Researcher: The target is glycerol-3-phosphate dehydrogenase from Pseudomonadota, represented by this sequence: MQLGGAVKNVIAIGAGMSDGIGFGANARTALITRGLTEMSRLGAALGADPATFMGMAGLGDLVLTCTDNQSRNRRFGMMLGQGMDVKGAQDKIGQVVEGYRNTKEVRELAHRFGVEMPITEEIYQVLYCGKNAREAALTLLGRARKEELSRH

The starting minibinder is: SRLERLQRLMVEAFRLAAKLNEWDLWERYFLKALKVVAEAIKTGKETREQVVEKLSRIFESAVRALRALQ

This is the structural model for those sequences.
């Protein structure tokens, strides 16, 4: 698995979900940042080469993928956040959404290497376990609020 | 090059954060970097060199903050 590509795809789904629920740009930015942080922890645990994983081109591409409505991963997340079920969203897009499989692959690696990845886990629960996207986002919002308060 | 220097700063900050388990501090600086890139894309008014310089300053600060915790 190309870890950098998988990271981008999973975060783009999350960014789309956040926007589809209507949380706004600040929540989207926080989700992108937190998603990349947990993916960075996974990369470190896997011994990934930071030079190939992190770069100026990669940062720009991540921002574009997470904000560009042409991204299938972002559109998929958007539809889920707006209340569409997984099957319906897949059918409406009509093409492979790589983040769907990437979410499962990343979660499996996280479990294998003992890396806590709460954003990936909530996305997995929506995509594979029938969890409602709004419930997942509220769970993540609760975690986000708690982390901000504890960093005083 | 200036771009190569930026990449080395990002890699160093990443390695320090991993070594020290200081992912919260990494996240704080990465958020600043993400905002710089997002604004540059939104406005289209900054040159690549201007963006690279802003990012280098952010990651220089990140490396200094992380080294202070060693």
């Amino acid at each position: 698995m190309q870890l950098g590509g998988a990271v981008k795809n999973v975060i783009a789904i999350g960014a789309g979900m956040s926007d589809g629920i209507g949380f706004g740009a600040n929540a989207r930015t926080a989700l992108i940042t937190r998603g990349l942080t947990e993916m960075s922890r996974l990369g470190a645990a896997l011994g990934a080469d930071p030079a190939t994983f992190m770069g100026m081109a990669g940062l720009g591409d991540l921002v574009l993928t997470c904000t560009d409505n042409q991204s299938r991963n972002r559109r998929f997340g958007m539809m889920l956040g707006q209340g569409m079920d997984v099957k319906g969203a897949q059918d409406k897009i009509g093409q492979v959404v790589e983040g769907y499989r990437n979410t499962k692959e990343v979660r499996e690696l996280a479990h294998r290497f003992g890396v806590e990845m709460p954003i990936t886990e909530e996305i997995y629960q929506v995509l594979y376990c029938g969890k409602n996207a709004r419930e997942a986002a509220l769970t993540l919002l609760g975690r986000a609020r708690k982390e901000e308060l504890s960093r005083h | 090059s200036r771009l190569e220097r930026l990449q080395r700063l990002m890699v160093e900050a990443f390695r320090l954060a991993a070594k020290l388990n200081e992912w919260d501090l990494w996240e704080r600086y990465f958020l600043k970097a993400l905002k710089v890139v997002a604004e540059a894309i939104k406005t289209g008014k900054e040159t690549r060199e201007q963006v690279v310089e802003k990012l280098s300053r952010i990651f220089e600060s990140a490396v200094r903050a992380l080294r202070a915790l060693q």

Modeller: All the structures and binding changes here are computational predictions, not experimental observations.

Researcher: Is the binder with F30L and L34V better, worse or the same as the start for binding the target?

Modeller: Far better, by prediction. The start has no reliable placement on the target, whereas here the binder's second helix settles against it, with L30 on target T33 and L36, and V34 on target T29, I32 and T33. Smaller nonpolar side chains may let the helices fit together, though neither mutation can be credited alone. This variant becomes the reference, the design on which further trials build until another beats it.

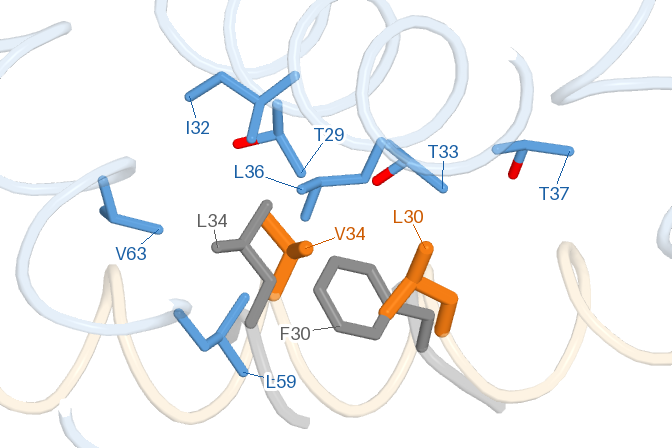
F30L and L34V near target T29, I32, T33 and L36, with old side chains in gray, new ones in orange and target residues in blue. The close-ups each come from a single predicted structure, whose polar contacts are dashed; the text counts only contacts that most of the models share.

Researcher: Tell me whether the variant with R15P and L30K gains or loses affinity.

Modeller: It is predicted to lose a great deal, so the reference stays. Binder R15 normally forms a salt bridge with target D49 and rests on P50, while binder L30 meets target T33 and L36. The variant has no dependable bound arrangement. Proline may disrupt the first helix, lysine may bury a charge, or both.

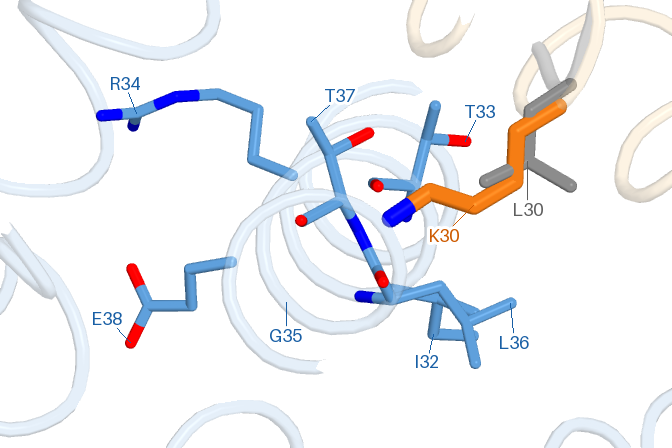
L30K, with the variant overlaid on the earlier design's pose, near target T33, L36 and T37.

Researcher: What happens to binding with R15M and A33E?

Modeller: Predicted binding stays put, and neither is kept. Binder M15 still touches target P50 but cannot form the salt bridge. Binder E33 reaches target L59, which alanine only grazes. Among other shifts, binder W26 leaves target T37 and hydrogen bonds to S40, so gains may offset losses.

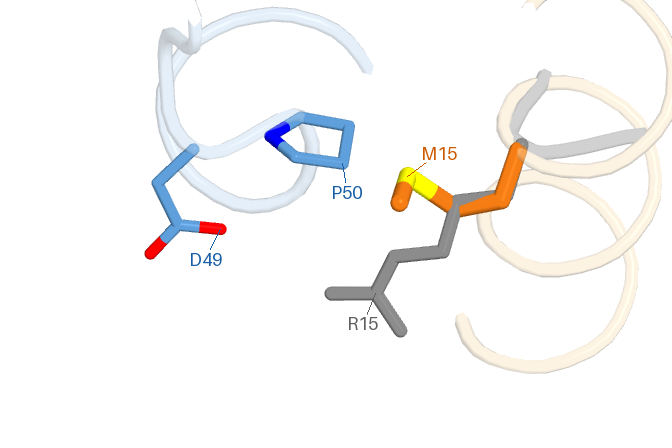
R15M beside target D49 and P50.

Researcher: How would you describe the impact of D24T?

Modeller: Negligible, the model suggests. Neither side chain at this second-helix position makes lasting contact with the target. Binder R15 loses its salt bridge to target D49 without evident cost. The reference is unchanged.

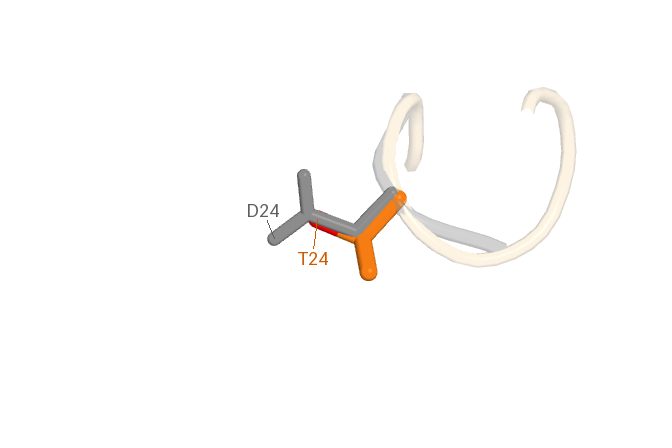
D24T, with no target residue near enough to draw.

Researcher: What happens when the binder carries F14Y?

Modeller: Binding is expected to stay level, so F14 remains. This first-helix ring lies against target S40, A44, P50 and F53. Tyrosine adds contact with target M54 and a hydrogen bond to the A44 backbone, but binder R15 lets go of target D49 and P50, perhaps cancelling any benefit.

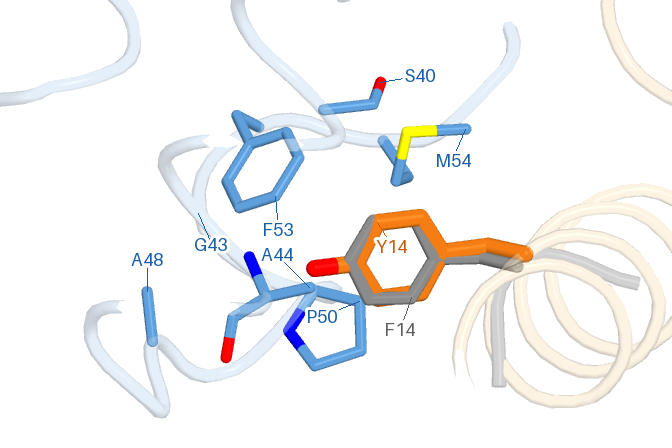
F14Y among target S40, A44, P50, F53 and M54.

Researcher: Is L3M better, worse or the same as the reference?

Modeller: About the same in the prediction, and it is not kept. Leucine and methionine, both nonpolar, each rest against target M56 from the start of the first helix.

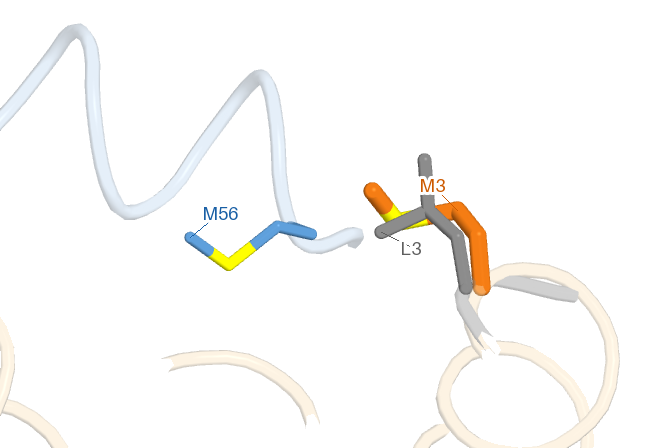
L3M next to target M56.

Researcher: Does L3E gain or lose affinity?

Modeller: It gains predicted affinity and becomes the reference. Glutamate still lies against target M56. Elsewhere, binder Q7 gains target G55, binder V52 gains target M56, and binder L55 moves from target M56 to L59, while binder R15 loses its salt bridge. The benefit may come from this resettling, since the contact at position 3 does not explain it.

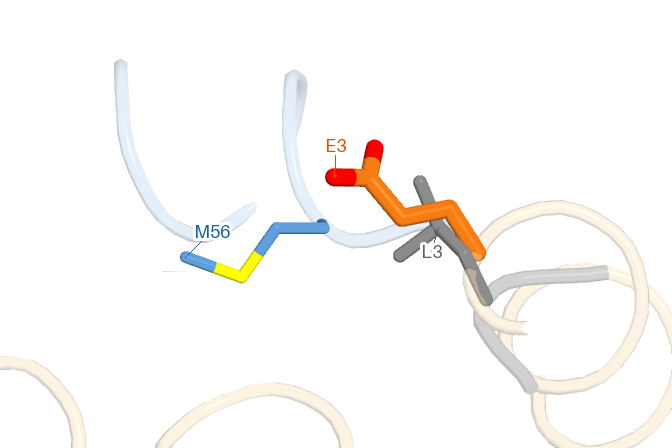
L3E next to target M56.

Researcher: What happens to binding with A33Y and I41F?

Modeller: Computed binding drops sharply, and both are set aside. The binder shifts on the target. In its second helix, Y33 loses alanine's faint contact with target L59, and F41 touches only target L64, where isoleucine also meets V63. Binder L6 and Q7 lose contacts along target M54 to M56, and new ones, including a salt bridge from binder R48 to target D61, do not compensate. The rings may be too bulky for the original fit, but either could be responsible.

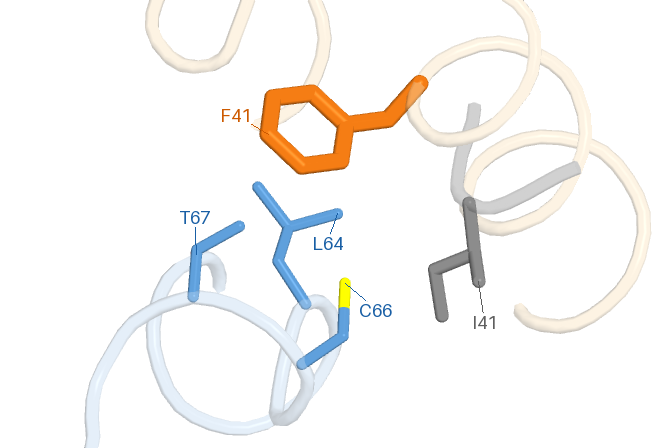
I41F, with the old binder overlaid on the new pose, near target L64, C66 and T67.

Researcher: How would you describe the effect of W26S?

Modeller: Negligible, according to the prediction, so W26 stays. The tryptophan, on the second helix, touches target T37 and M54, while the small serine holds no consistent contact. Binder E27 gains a hydrogen bond to target T37 and binder L31 reaches target T29, which may make up for the missing ring.

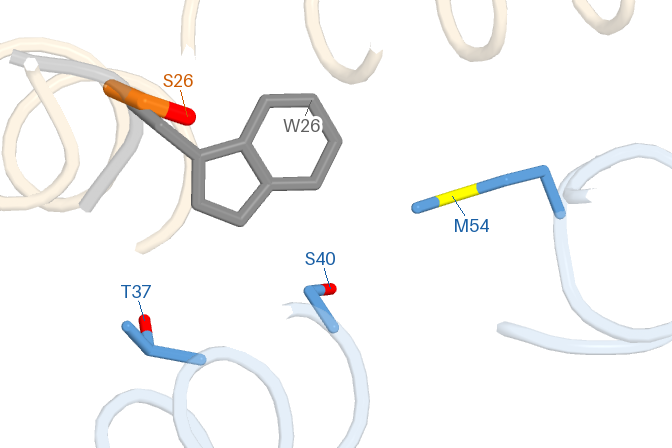
W26S near target T37, S40 and M54.

Researcher: What happens when the binder carries A38I?

Modeller: Modelled binding stays level, and the reference holds. Alanine at this second-helix position just brushes target V63, whereas isoleucine sits against both T29 and V63. Target R151 also switches its salt bridge from binder E27 to D24. The extra nonpolar contact brings no clear reward.

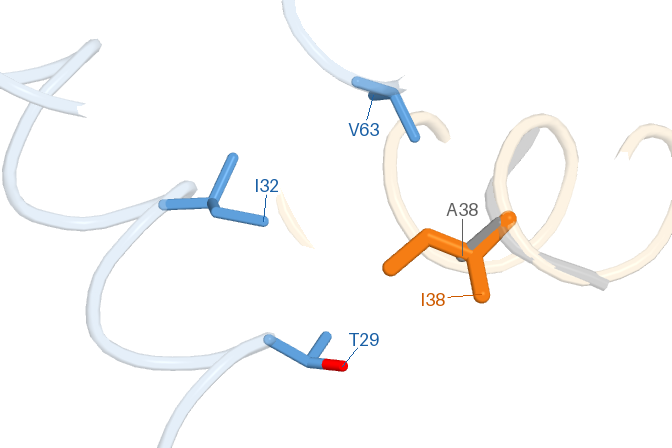
A38I near target T29, I32 and V63.

Researcher: Is K35V better, worse or the same?

Modeller: The same, near enough, in the prediction, so K35 remains. The long lysine reaches from the second helix to target T29, which valine only skims. That contact appears to contribute little.

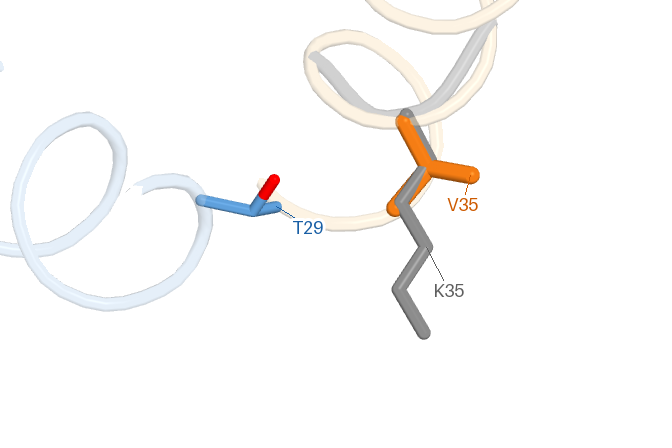
K35V beside target T29.

Researcher: Tell me whether E27Q gains or loses affinity.

Modeller: Neither; predicted affinity is about unchanged, and E27 stays. From the second helix, that glutamate touches target T37 and pairs with R151, but also sits near the target's negatively charged E147. Glutamine hydrogen bonds to target T37 and lies along T33, R34 and T37. Removing the charge removes both an attraction and a repulsion, which may balance.

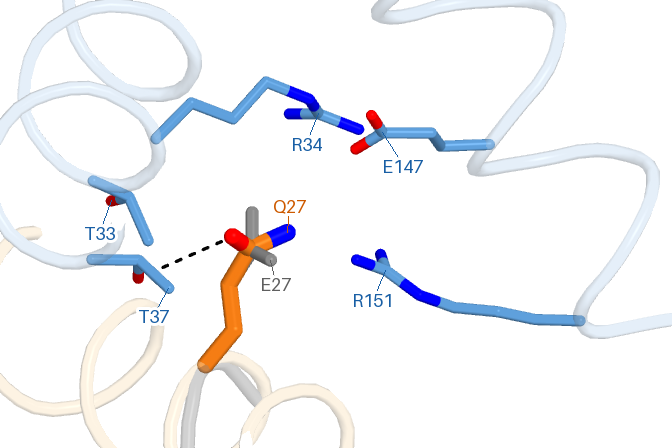
E27Q among target T33, R34, T37, E147 and R151.

Researcher: What happens to binding with E27Y?

Modeller: It is expected to stay put, leaving the reference as it is. Tyrosine trades glutamate's charge interactions and its contact with target T37 for packing against T33, R34 and R151. Acid, amide and aromatic side chains all seem acceptable here.

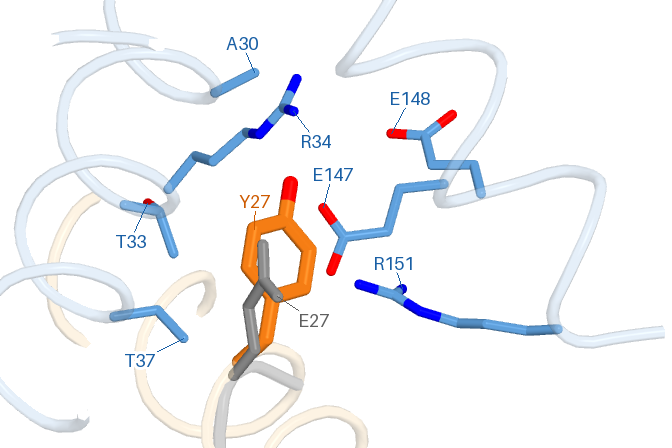
E27Y among target T33, R34, T37 and R151.

Researcher: How would you describe the impact of E3Y?

Modeller: Negligible, as modelled, so E3 is retained. Tyrosine makes only glancing contact with target M56, but binder L55 returns to that methionine and binder R15 regains target D49. Since tyrosine roughly matches glutamate, a negative charge does not seem essential at position 3.

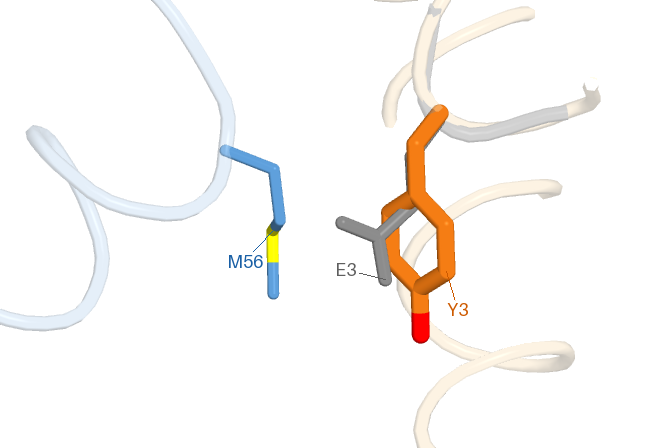
E3Y next to target M56.

Researcher: What happens when the binder carries Q7H and F14W?

Modeller: Predicted binding stays level, and neither is carried forward. On the first helix, Q7 hydrogen bonds to the target's M54 backbone and touches G55, whereas histidine leans on target A51 and M54. Binder W14 gives up target F53, adds G43 and M54, and hydrogen bonds to the S40 backbone. The two mutations could each be neutral or could offset one another.

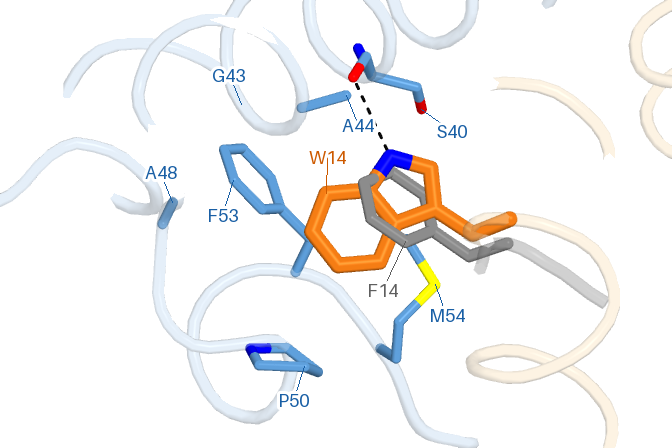
F14W among target S40, G43, A44, P50, F53 and M54.

Researcher: Is F14N better, worse or the same as the reference?

Modeller: Better, the model predicts, and it becomes the reference. Asparagine gives up the ring's contacts with target A44 and F53, keeps P50, adds M54 and hydrogen bonds to S40. Binder Q7 also gains target A51, and binder R15 regains its salt bridge. Tyrosine and tryptophan form backbone hydrogen bonds here in variants that show no gain, so the advantage may lie in a compact polar group that suits the serine.

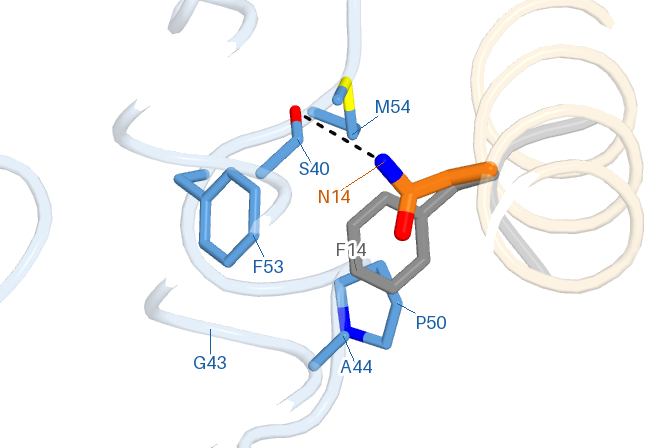
F14N among target S40, A44, P50, F53 and M54.

Researcher: Does L31W gain or lose affinity?

Modeller: It loses predicted affinity, so L31 stays. On the second helix, leucine touches target T33, and tryptophan extends to T29 as well. However, binder K35 loses target T29 and binder Q7 loses target A51. The large ring may displace its neighbour and disturb the wider fit.

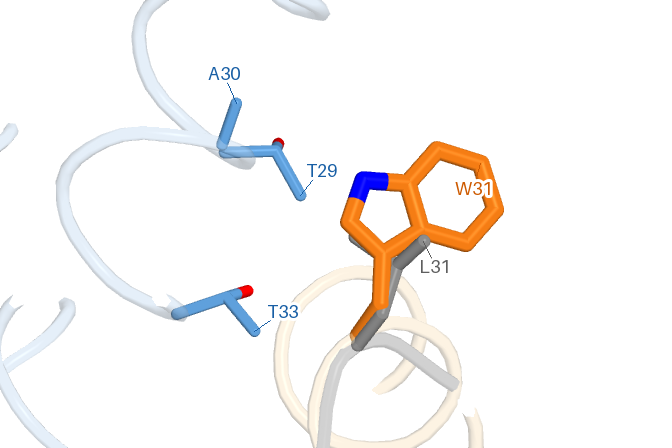
L31W near target T29, A30 and T33.

Researcher: What happens to binding with M10E?

Modeller: It is predicted to fall steeply, and the reference stands. Methionine on the first helix covers target M54 and G55. Glutamate keeps the M54 contact and hydrogen bonds to the G55 backbone, but binder E3, Q7 and R15 lose target M56, G55 and D49, respectively. That hydrogen bond probably cannot repay the cost of drawing a charge out of water onto a largely nonpolar surface.

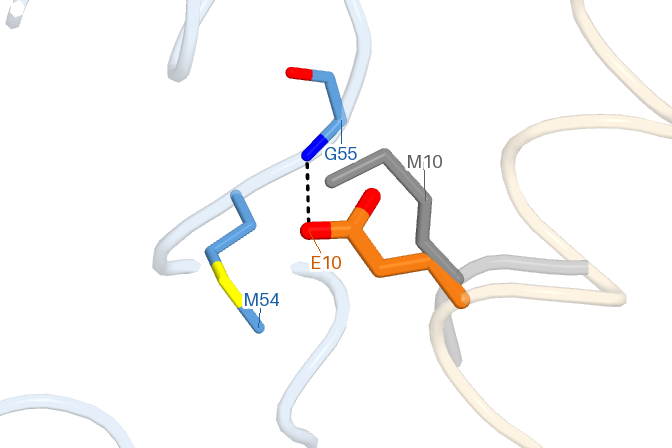
M10E beside target M54 and G55.

Researcher: Which design ranks best overall?

Modeller: The one carrying L3E, F14N, F30L and L34V. It has a confidently modelled interface and is predicted to bind far better than the start. Its sequence is: SREERLQRLMVEANRLAAKLNEWDLWERYLLKAVKVVAEAIKTGKETREQVVEKLSRIFESAVRALRALQ

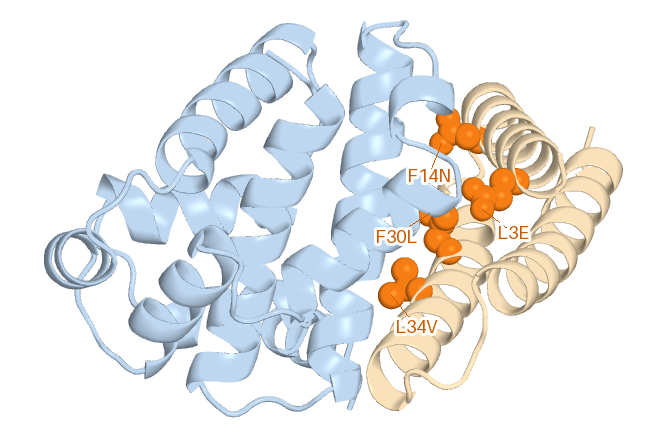
The whole final complex, with the target in pale blue, the binder in pale orange and side chains that differ from the start as orange spheres.

Researcher: What does this target want from a binder?

Modeller: The predictions favor modest nonpolar side chains along the binder's second helix: L30, L31 and V34 against target I32, T33 and L36, and binder V37 and I41 against target L59, V63 and L64. On the first helix, they favor nonpolar M10 over target M54 and G55, and small, polar N14 at target S40. Binder E3, L6, V51 and V52 surround target M56, with glutamate preferred to leucine at position 3, although tyrosine does about as well. Binder positions 24, 26, 27, 35 and 38 tolerate the mutations tried, and added contact alone does not ensure a gain.

The predictions argue against a negative charge at binder position 10 and a bulky ring at 31. They also caution against proline at 15 with lysine at 30, and against aromatic rings at 33 and 41, though those warnings apply to the pairs.